# Shaping a nanobody against a PqqD family protein

The target was a PqqD family protein from a Gammaproteobacteria bacterium.

Target sequence: MTSITLDDKPLKNDACRMEELDDEILLYHPGNNKTLYINKSASIIWQLCTGEQTVADIISLIKDAYPAQPDDLEQDVIATLTELKDNDAVTMH

Starting nanobody, numbered sequentially along the chain: QVQLQESGGGLVQAGGSLRLSCAKSGRGYRTLGVGWFRQAPGKEREFVAAILVEADFPNYADSVKGRFTILRDKGMNTAYLQMNSLEPEDTAVYYCAAKLLSPRTGELLAFWGQGTQVTVSS

Computed backbone of the complex, before any changes:
């Protein structure tokens, strides 16, 4: 089992397609024919996964732009990235 | 050297509009986030609006929702704050802030502008 660290630089899988339909967000992975339903927060995190920012940087960006976030933001970001990684939507570098 | 420069402040009557600008000068830094903050005399600096560039999803303080809009000119490295339906309570020094990614080190760094005065008369 591979853990995500604050120094990892997540990179979104550019084969994945993101589609917004009403208030739902779909992330389609053509390699495994899976569709992942994600919320708005997860879509924001995925879009920040450019391979150039660390997990710590992503947390910092979200904290500054959404200052009313709960105290467990780090845990939420790591959980989201773990789900995305487990579904091949991101890779860690 | 990175500098953020605000402009567009001034005096306006209640109900009026102003557009603030925040221009980044600096070579090679990538803008990842832009925010606007304000500080009225005798009060703490407060969050007004921010946008995360890659997600293109703005966030606003409750006190300005529906009246203020944060905008970006992607090609010009300039961010704006459109302020409509201004009220005397909006009187403050407005600061832009940015999170920039250094092309040399990959470090995420925070920068602040000098501030621009907005005064809304009743």
């Amino acid at each position: 089992m591979t853990s995500i660290t604050l120094d990892d630089k997540p990179l979104k899988n550019d084969a994945c397609r993101m589609e917004e339909l009403d208030d739902e967000i779909l992330l389609y992975h053509p390699g495994n024919n899976k569709t992942l339903y994600i919320n708005k927060s997860a879509s924001i995190i995925w879009q920040l996964c450019t391979g150039e920012q660390t997990v710590a940087d992503i947390i910092s960006l979200i904290k500054d732009a959404y200052p009313a976030q709960p105290d467990d933001l780090e845990q939420d970001v790591i959980a989201t990235l773990t789900e995305l990684k487990d579904n091949d939507a991101v890779t860690m570098h | 050297q990175v500098q953020l420069q605000e402009s567009g402040g001034g005096l306006v009557q209640a109900g009026g509009s102003l557009r603030l600008s925040c221009a980044k000068s600096g070579r090679g830094y990538r803008t990842l986030g832009v925010g606007w903050f304000r500080q009225a005399p005798g009060k703490e600096r407060e969050f007004v609006a921010a946008i995360l560039v890659e997600a293109d999803f703005p966030n606003y303080a409750d006190s300005v929702k529906g009246r203020f809009t944060i905008l970006r000119d992607k090609g010009m490295n300039t961010a704006y704050l459109q302020m409509n339906s201004l009220e005397p309570e909006d009187t403050a020094v407005y600061y832009c802030a940015a999170k920039l990614l250094s092309p040399r080190t990959g470090e995420l760094l925070a920068f602040w502008g000098q501030g621009t005065q907005v005064t809304v008369s009743s």

All structures and binding effects described here were predicted by computation, not measured in experiments.

## CDR1 and CDR2 along the target's helices

The first mutant carried Leu32Phe in CDR1, where leucine rested against target Gln53 and Leu61. Relative to the starting design, which served as the initial template, its predicted binding was impaired. Phenylalanine reached the same partners, so the contacts did not explain the loss, although a rigid ring may have fitted less comfortably.

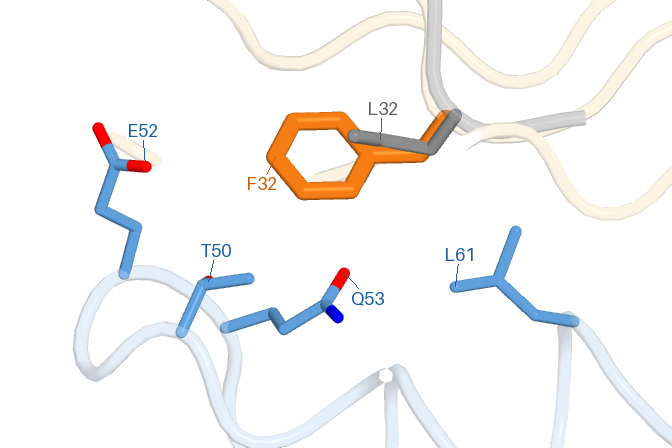
Leu32Phe beside target Gln53 and Leu61, with the old side chain in gray, the new in orange and target residues in blue. Dashes in these pictures mark polar contacts in a single prediction; the text counts only contacts that most of the models share.

Ala55His changed a CDR2 residue touching target Ile44, and Gly106Arg a CDR3 residue with no steady partner. Together they were predicted to leave the nanobody a far poorer binder. His55 added target Gln47, but Arg106 lay near target Lys9, and binder Phe57 stopped packing against target Tyr66. Charge repulsion, crowding in CDR2 or both could have been responsible.

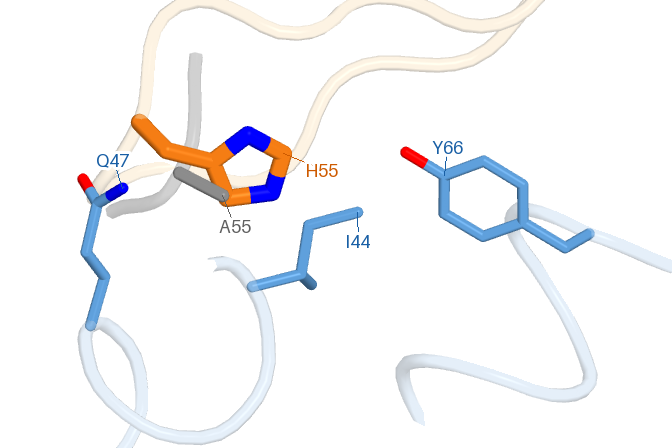
Ala55His with target Ile44, Gln47 and Tyr66.

Leu52Val and Phe57Trp both lay in CDR2. Leu52 nestled among target Leu48, Leu61, Ile62, Ala65 and Tyr66, while Phe57 touched target Lys40, Ile44 and Tyr66, with a backbone hydrogen bond to that tyrosine. For this mutant, modelled binding deteriorated sharply. Trp57 kept its contacts, whereas Val52 reached only target Leu48. Valine was probably too short for the hydrophobic patch, though neither substitution was tested alone.

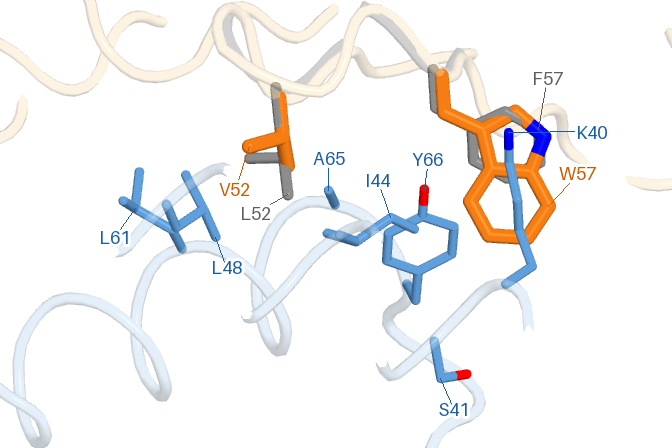
Leu52Val and Phe57Trp with target Lys40, Ile44, Leu48, Leu61 and Tyr66.

Leu32Tyr, at the contact with target Gln53 and Leu61, came with Asn59Ser in CDR2, where asparagine touched target Tyr66 and hydrogen-bonded to the backbone of target Ala65. Predicted binding was far down on the template. The mutant could not be placed reliably on the target. Tyrosine may have been too bulky, or serine too short to keep the hydrogen bond.

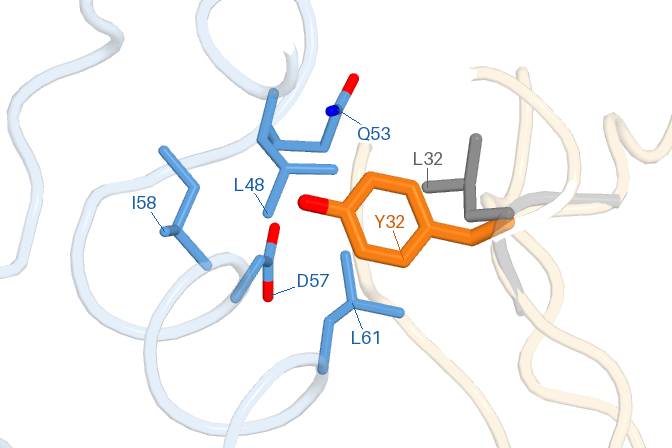
Leu32Tyr laid onto the template's pose, near target Gln53, Asp57 and Leu61.

## Around target Glu52 and Tyr66

Leu101Trp enlarged a CDR3 side chain that leaned on target Glu52. In the model, it seemed to help binding, and this mutant became the template. Trp101 touched target Gln53 as well as Glu52, suggesting that the broad indole covered more of this loop than leucine could.

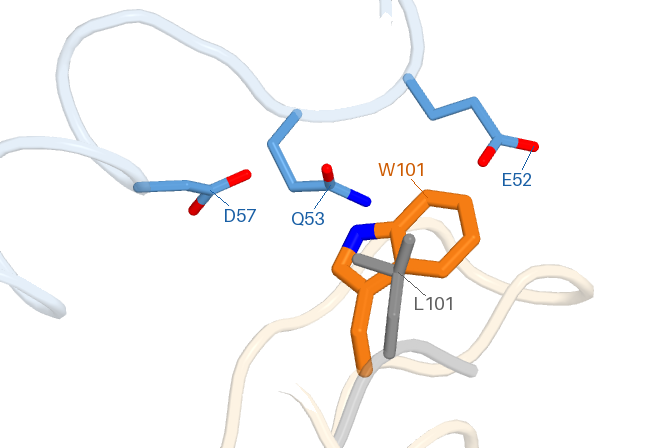
Leu101Trp with target Glu52, Gln53 and Asp57.

Ala50Met and Phe57His altered CDR2, where Ala50 touched target Ala65 and Phe57 lay against target Lys40, Ile44 and Tyr66. When they were introduced, predicted binding improved, and both joined Trp101 in the template. Met50 extended to target Asp64, His57 kept the ring's packing and hydrogen-bonded to target Tyr66, and binder Ala55 gained target Gln47. Longer reach at 50 or a more polar ring at 57 could each have contributed.

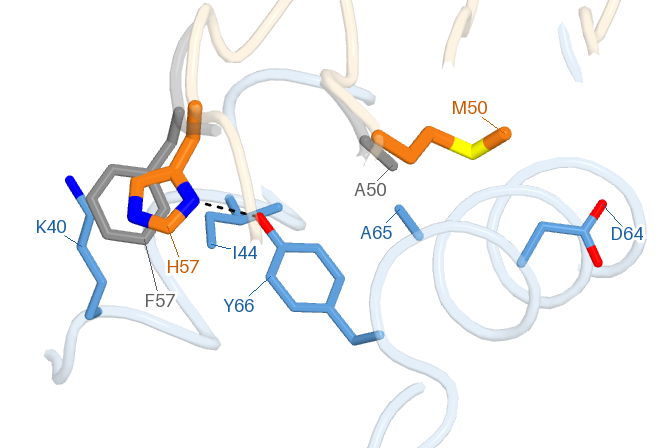
Ala50Met and Phe57His with target Lys40, Ile44, Asp64, Ala65 and Tyr66.

Leu32Pro was paired with Ala55Ser. The leucine had contacted target Gln53 and Leu61, and the alanine target Ile44 and Gln47. Carrying both substitutions, the nanobody was severely impaired in computed binding. No dependable arrangement of the complex emerged. Proline might have distorted CDR1, and serine might have suited the nonpolar target Ile44 poorly.

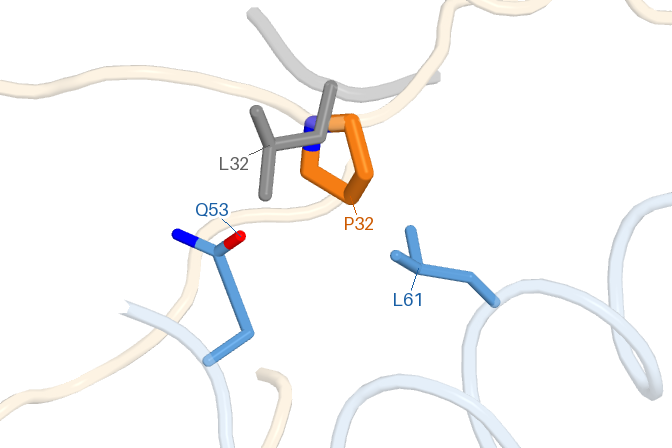
Leu32Pro laid onto the template's pose, beside target Gln53 and Leu61.

## CDR3 and the target's acidic residues

Ser102Arg replaced a CDR3 residue that had no lasting contact with the target. It was predicted to make a much poorer binder than the template. The binding geometry became uncertain, so no contact explained the result; an effect on the loop's own shape was one possibility.

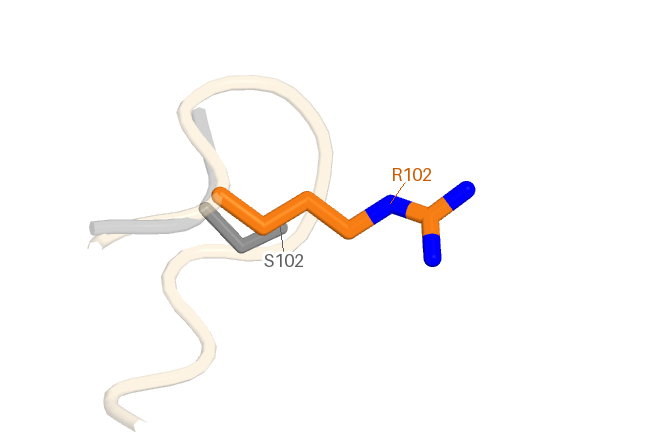
Ser102Arg laid onto the template's pose, with no target residue close enough to draw.

Lys99Arg changed a CDR3 lysine that hydrogen-bonded to target Ser60, touched target Leu61 and Asp64, and formed a salt bridge with that aspartate. For this mutant, expected binding deteriorated greatly. The nanobody shifted, and Arg99 retained only packing against target Asp64. Since the charge was conserved, the site apparently depended on lysine's shape and reach.

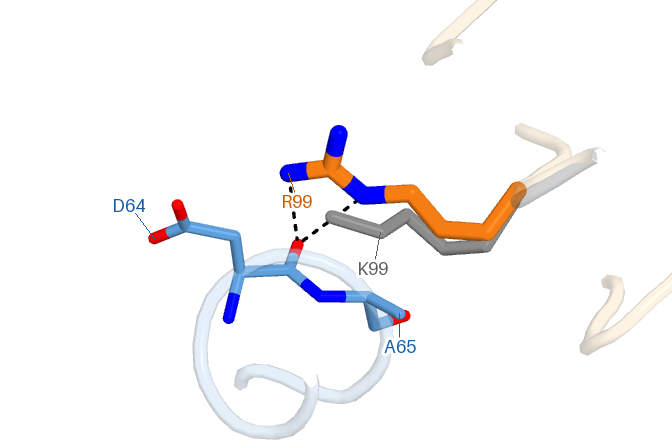
Lys99Arg near target Asp64 and Ala65, with the template laid onto the mutant's pose.

Met50Ala shortened the side chain touching target Asp64 and Ala65, while Trp101Pro replaced the ring over target Glu52 and Gln53. Computed binding was steeply down against the template. The model settled on no trustworthy placement. Both substitutions removed packing surface, and proline may also have strained CDR3.

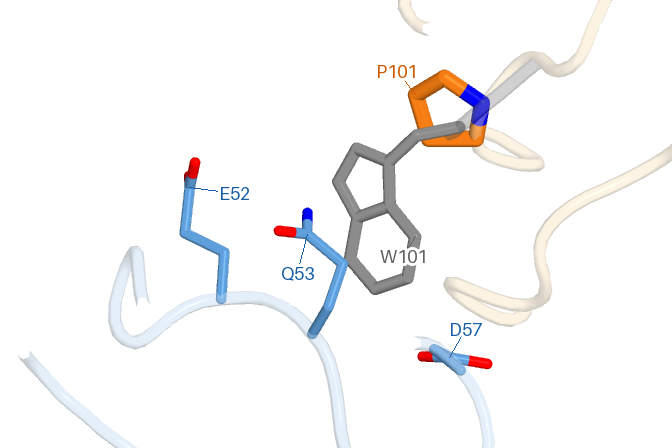
Trp101Pro laid onto the template's pose, near target Glu52, Gln53 and Asp57.

Pro103Glu put an acid at a CDR3 position without a regular target partner. It seemed not to matter for predicted binding, and the template stayed as it was. Glu103 lay in the vicinity of target Glu52, but any repulsion was apparently weak, perhaps screened by solvent.

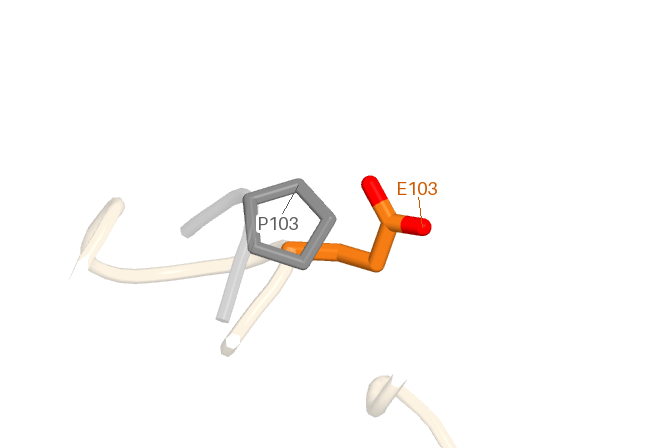
Pro103Glu, with no target residue close enough to draw.

## The hydrophobic patch and its charged borders

Leu52Tyr was combined with Ala55Ser. In this template, Leu52 touched target Leu48, Leu61 and Ala65, and Ala55 touched target Ile44 and Gln47. When the pair was introduced, modelled binding declined drastically. The new contacts could not be assigned with confidence. Tyrosine may have overfilled the patch, but Ala55Ser had also appeared in an earlier poor mutant and could have shared the blame.

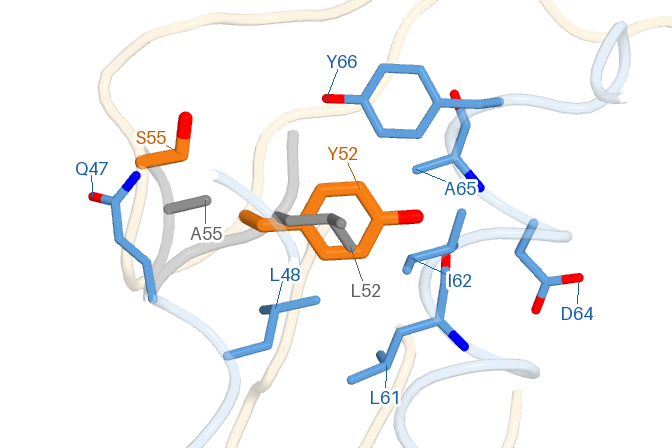
Leu52Tyr and Ala55Ser laid onto the template's pose, with target Gln47, Leu48, Leu61 and Ala65.

His57Asp replaced the ring lying against target Lys40, Ile44 and Tyr66, and came with Pro103Glu at the partnerless CDR3 position. Carrying both, the nanobody was improved in predicted binding and became the template. Binder Asp57 formed a salt bridge with target Lys40 and hydrogen bonds, including a backbone one, with target Tyr66. The ring's packing was lost, as was the contact of binder Ala55 with target Gln47. Because Pro103Glu alone had been neutral, the gain probably came from the aspartate and its new charge pairing.

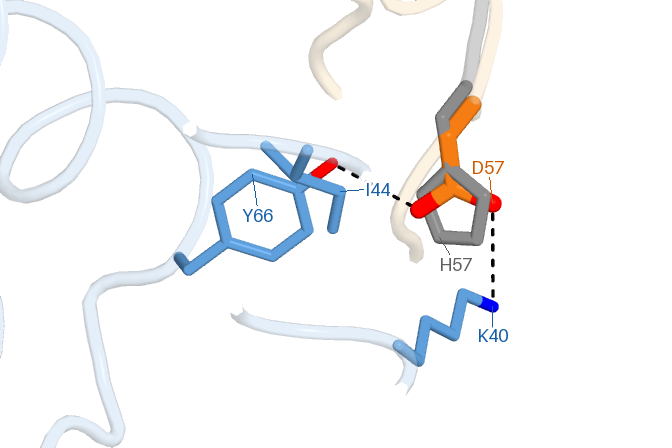
His57Asp with target Lys40, Ile44 and Tyr66.

Trp101His and Leu108Tyr both lay in CDR3, where Trp101 covered target Glu52 and Gln53 and Leu108 touched target Asp57 and Leu61. They were predicted to leave a far weaker binder. His101 kept only target Glu52. Tyr108 added target Ser60, but binder Lys99 lost its hydrogen bond to that serine, and binder Glu54 lost target Leu48. The smaller ring at 101 and possible crowding of Lys99 by tyrosine were both plausible causes.

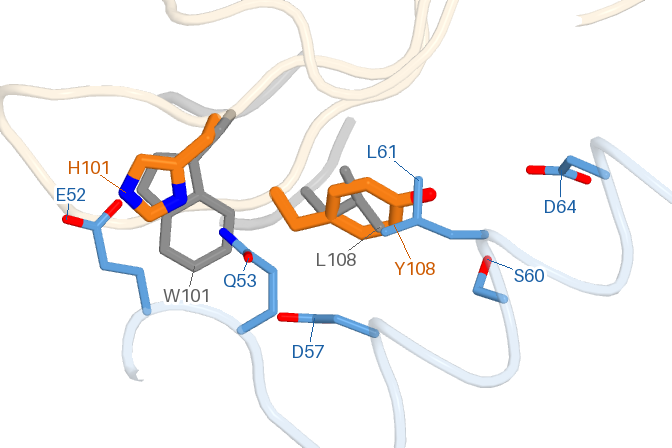
Trp101His and Leu108Tyr with target Glu52, Gln53, Asp57, Ser60 and Leu61.

Arg30His changed the CDR1 residue salt-bridged to target Glu52, and Leu52Ala trimmed the side chain among target Leu48, Leu61 and Ala65. For this mutant, computed binding deteriorated severely. Its position on the target was unresolved. Histidine, being shorter and mostly neutral, was unlikely to preserve the salt bridge, and alanine probably left the patch uncovered.

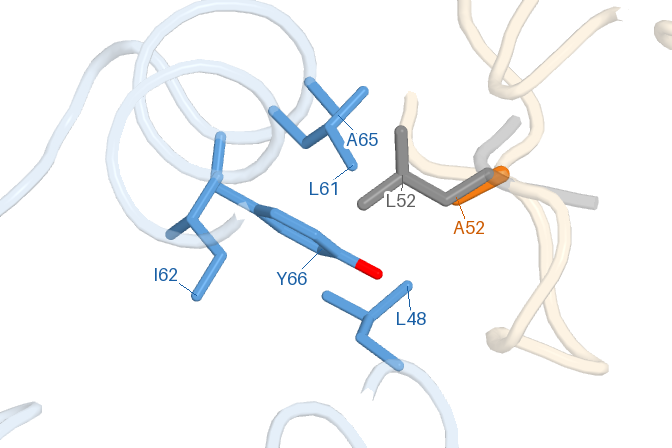
Leu52Ala laid onto the template's pose, among target Leu48, Leu61, Ile62, Ala65 and Tyr66.

Arg30Glu reversed the charge facing target Glu52, while Leu108Asn put a polar residue against target Asp57 and Leu61. Predicted binding was down relative to the template. Glu30 had no steady partner, and Asn108 traded its packing for a hydrogen bond to target Gln53. Binder Glu54, Lys99 and Trp101 also lost packing against target Leu48, Asp64 and Gln53, respectively. The new bond apparently could not offset these losses.

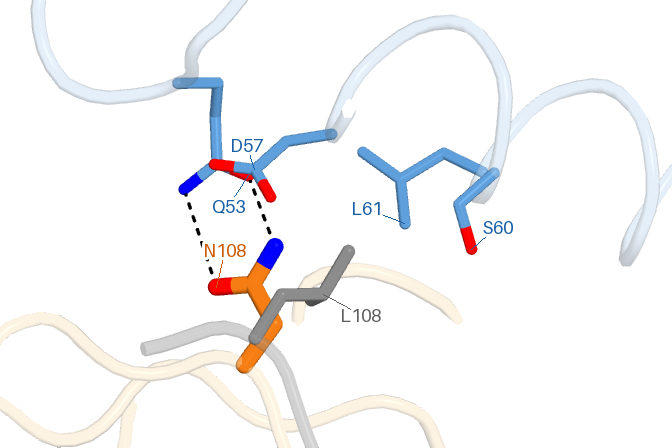
Leu108Asn with target Gln53, Asp57, Ser60 and Leu61.

## The interface as a whole

The best design carried Ala50Met, Phe57Asp (by way of histidine), Leu101Trp and the apparently neutral Pro103Glu. It was predicted to bind far better than the starting nanobody, and its interface was modelled with confidence.

Final sequence: QVQLQESGGGLVQAGGSLRLSCAKSGRGYRTLGVGWFRQAPGKEREFVAMILVEADDPNYADSVKGRFTILRDKGMNTAYLQMNSLEPEDTAVYYCAAKLWSERTGELLAFWGQGTQVTVSS

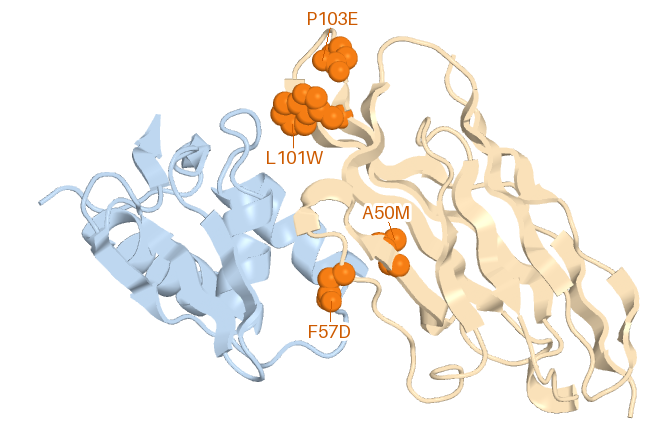
The final complex, with the target in pale blue, the binder in pale orange and the side chains that differ from the start as orange spheres.

The predictions favored leucines at binder positions 32, 52 and 108, gathered around target Leu61. Every mutant that replaced one fared worse, although only position 32 was changed alone. Larger side chains suited the edges: tryptophan at 101 over target Glu52 and Gln53 and, less certainly, methionine at 50 against target Asp64 and Ala65. Binder Asn59 and framework Phe47 also held on to target Ala65.

Around this core, the predictions favored complementary charges: binder Arg30 with target Glu52, binder Asp57 with target Lys40, and binder Lys99 with target Asp64. They argued against arginine at 99 or 102 and an aromatic ring at 32. On the weaker evidence of paired substitutions, they also discouraged resizing Leu52, replacing Ala55, placing proline at 32 or 101, and bringing a positive charge near target Lys9.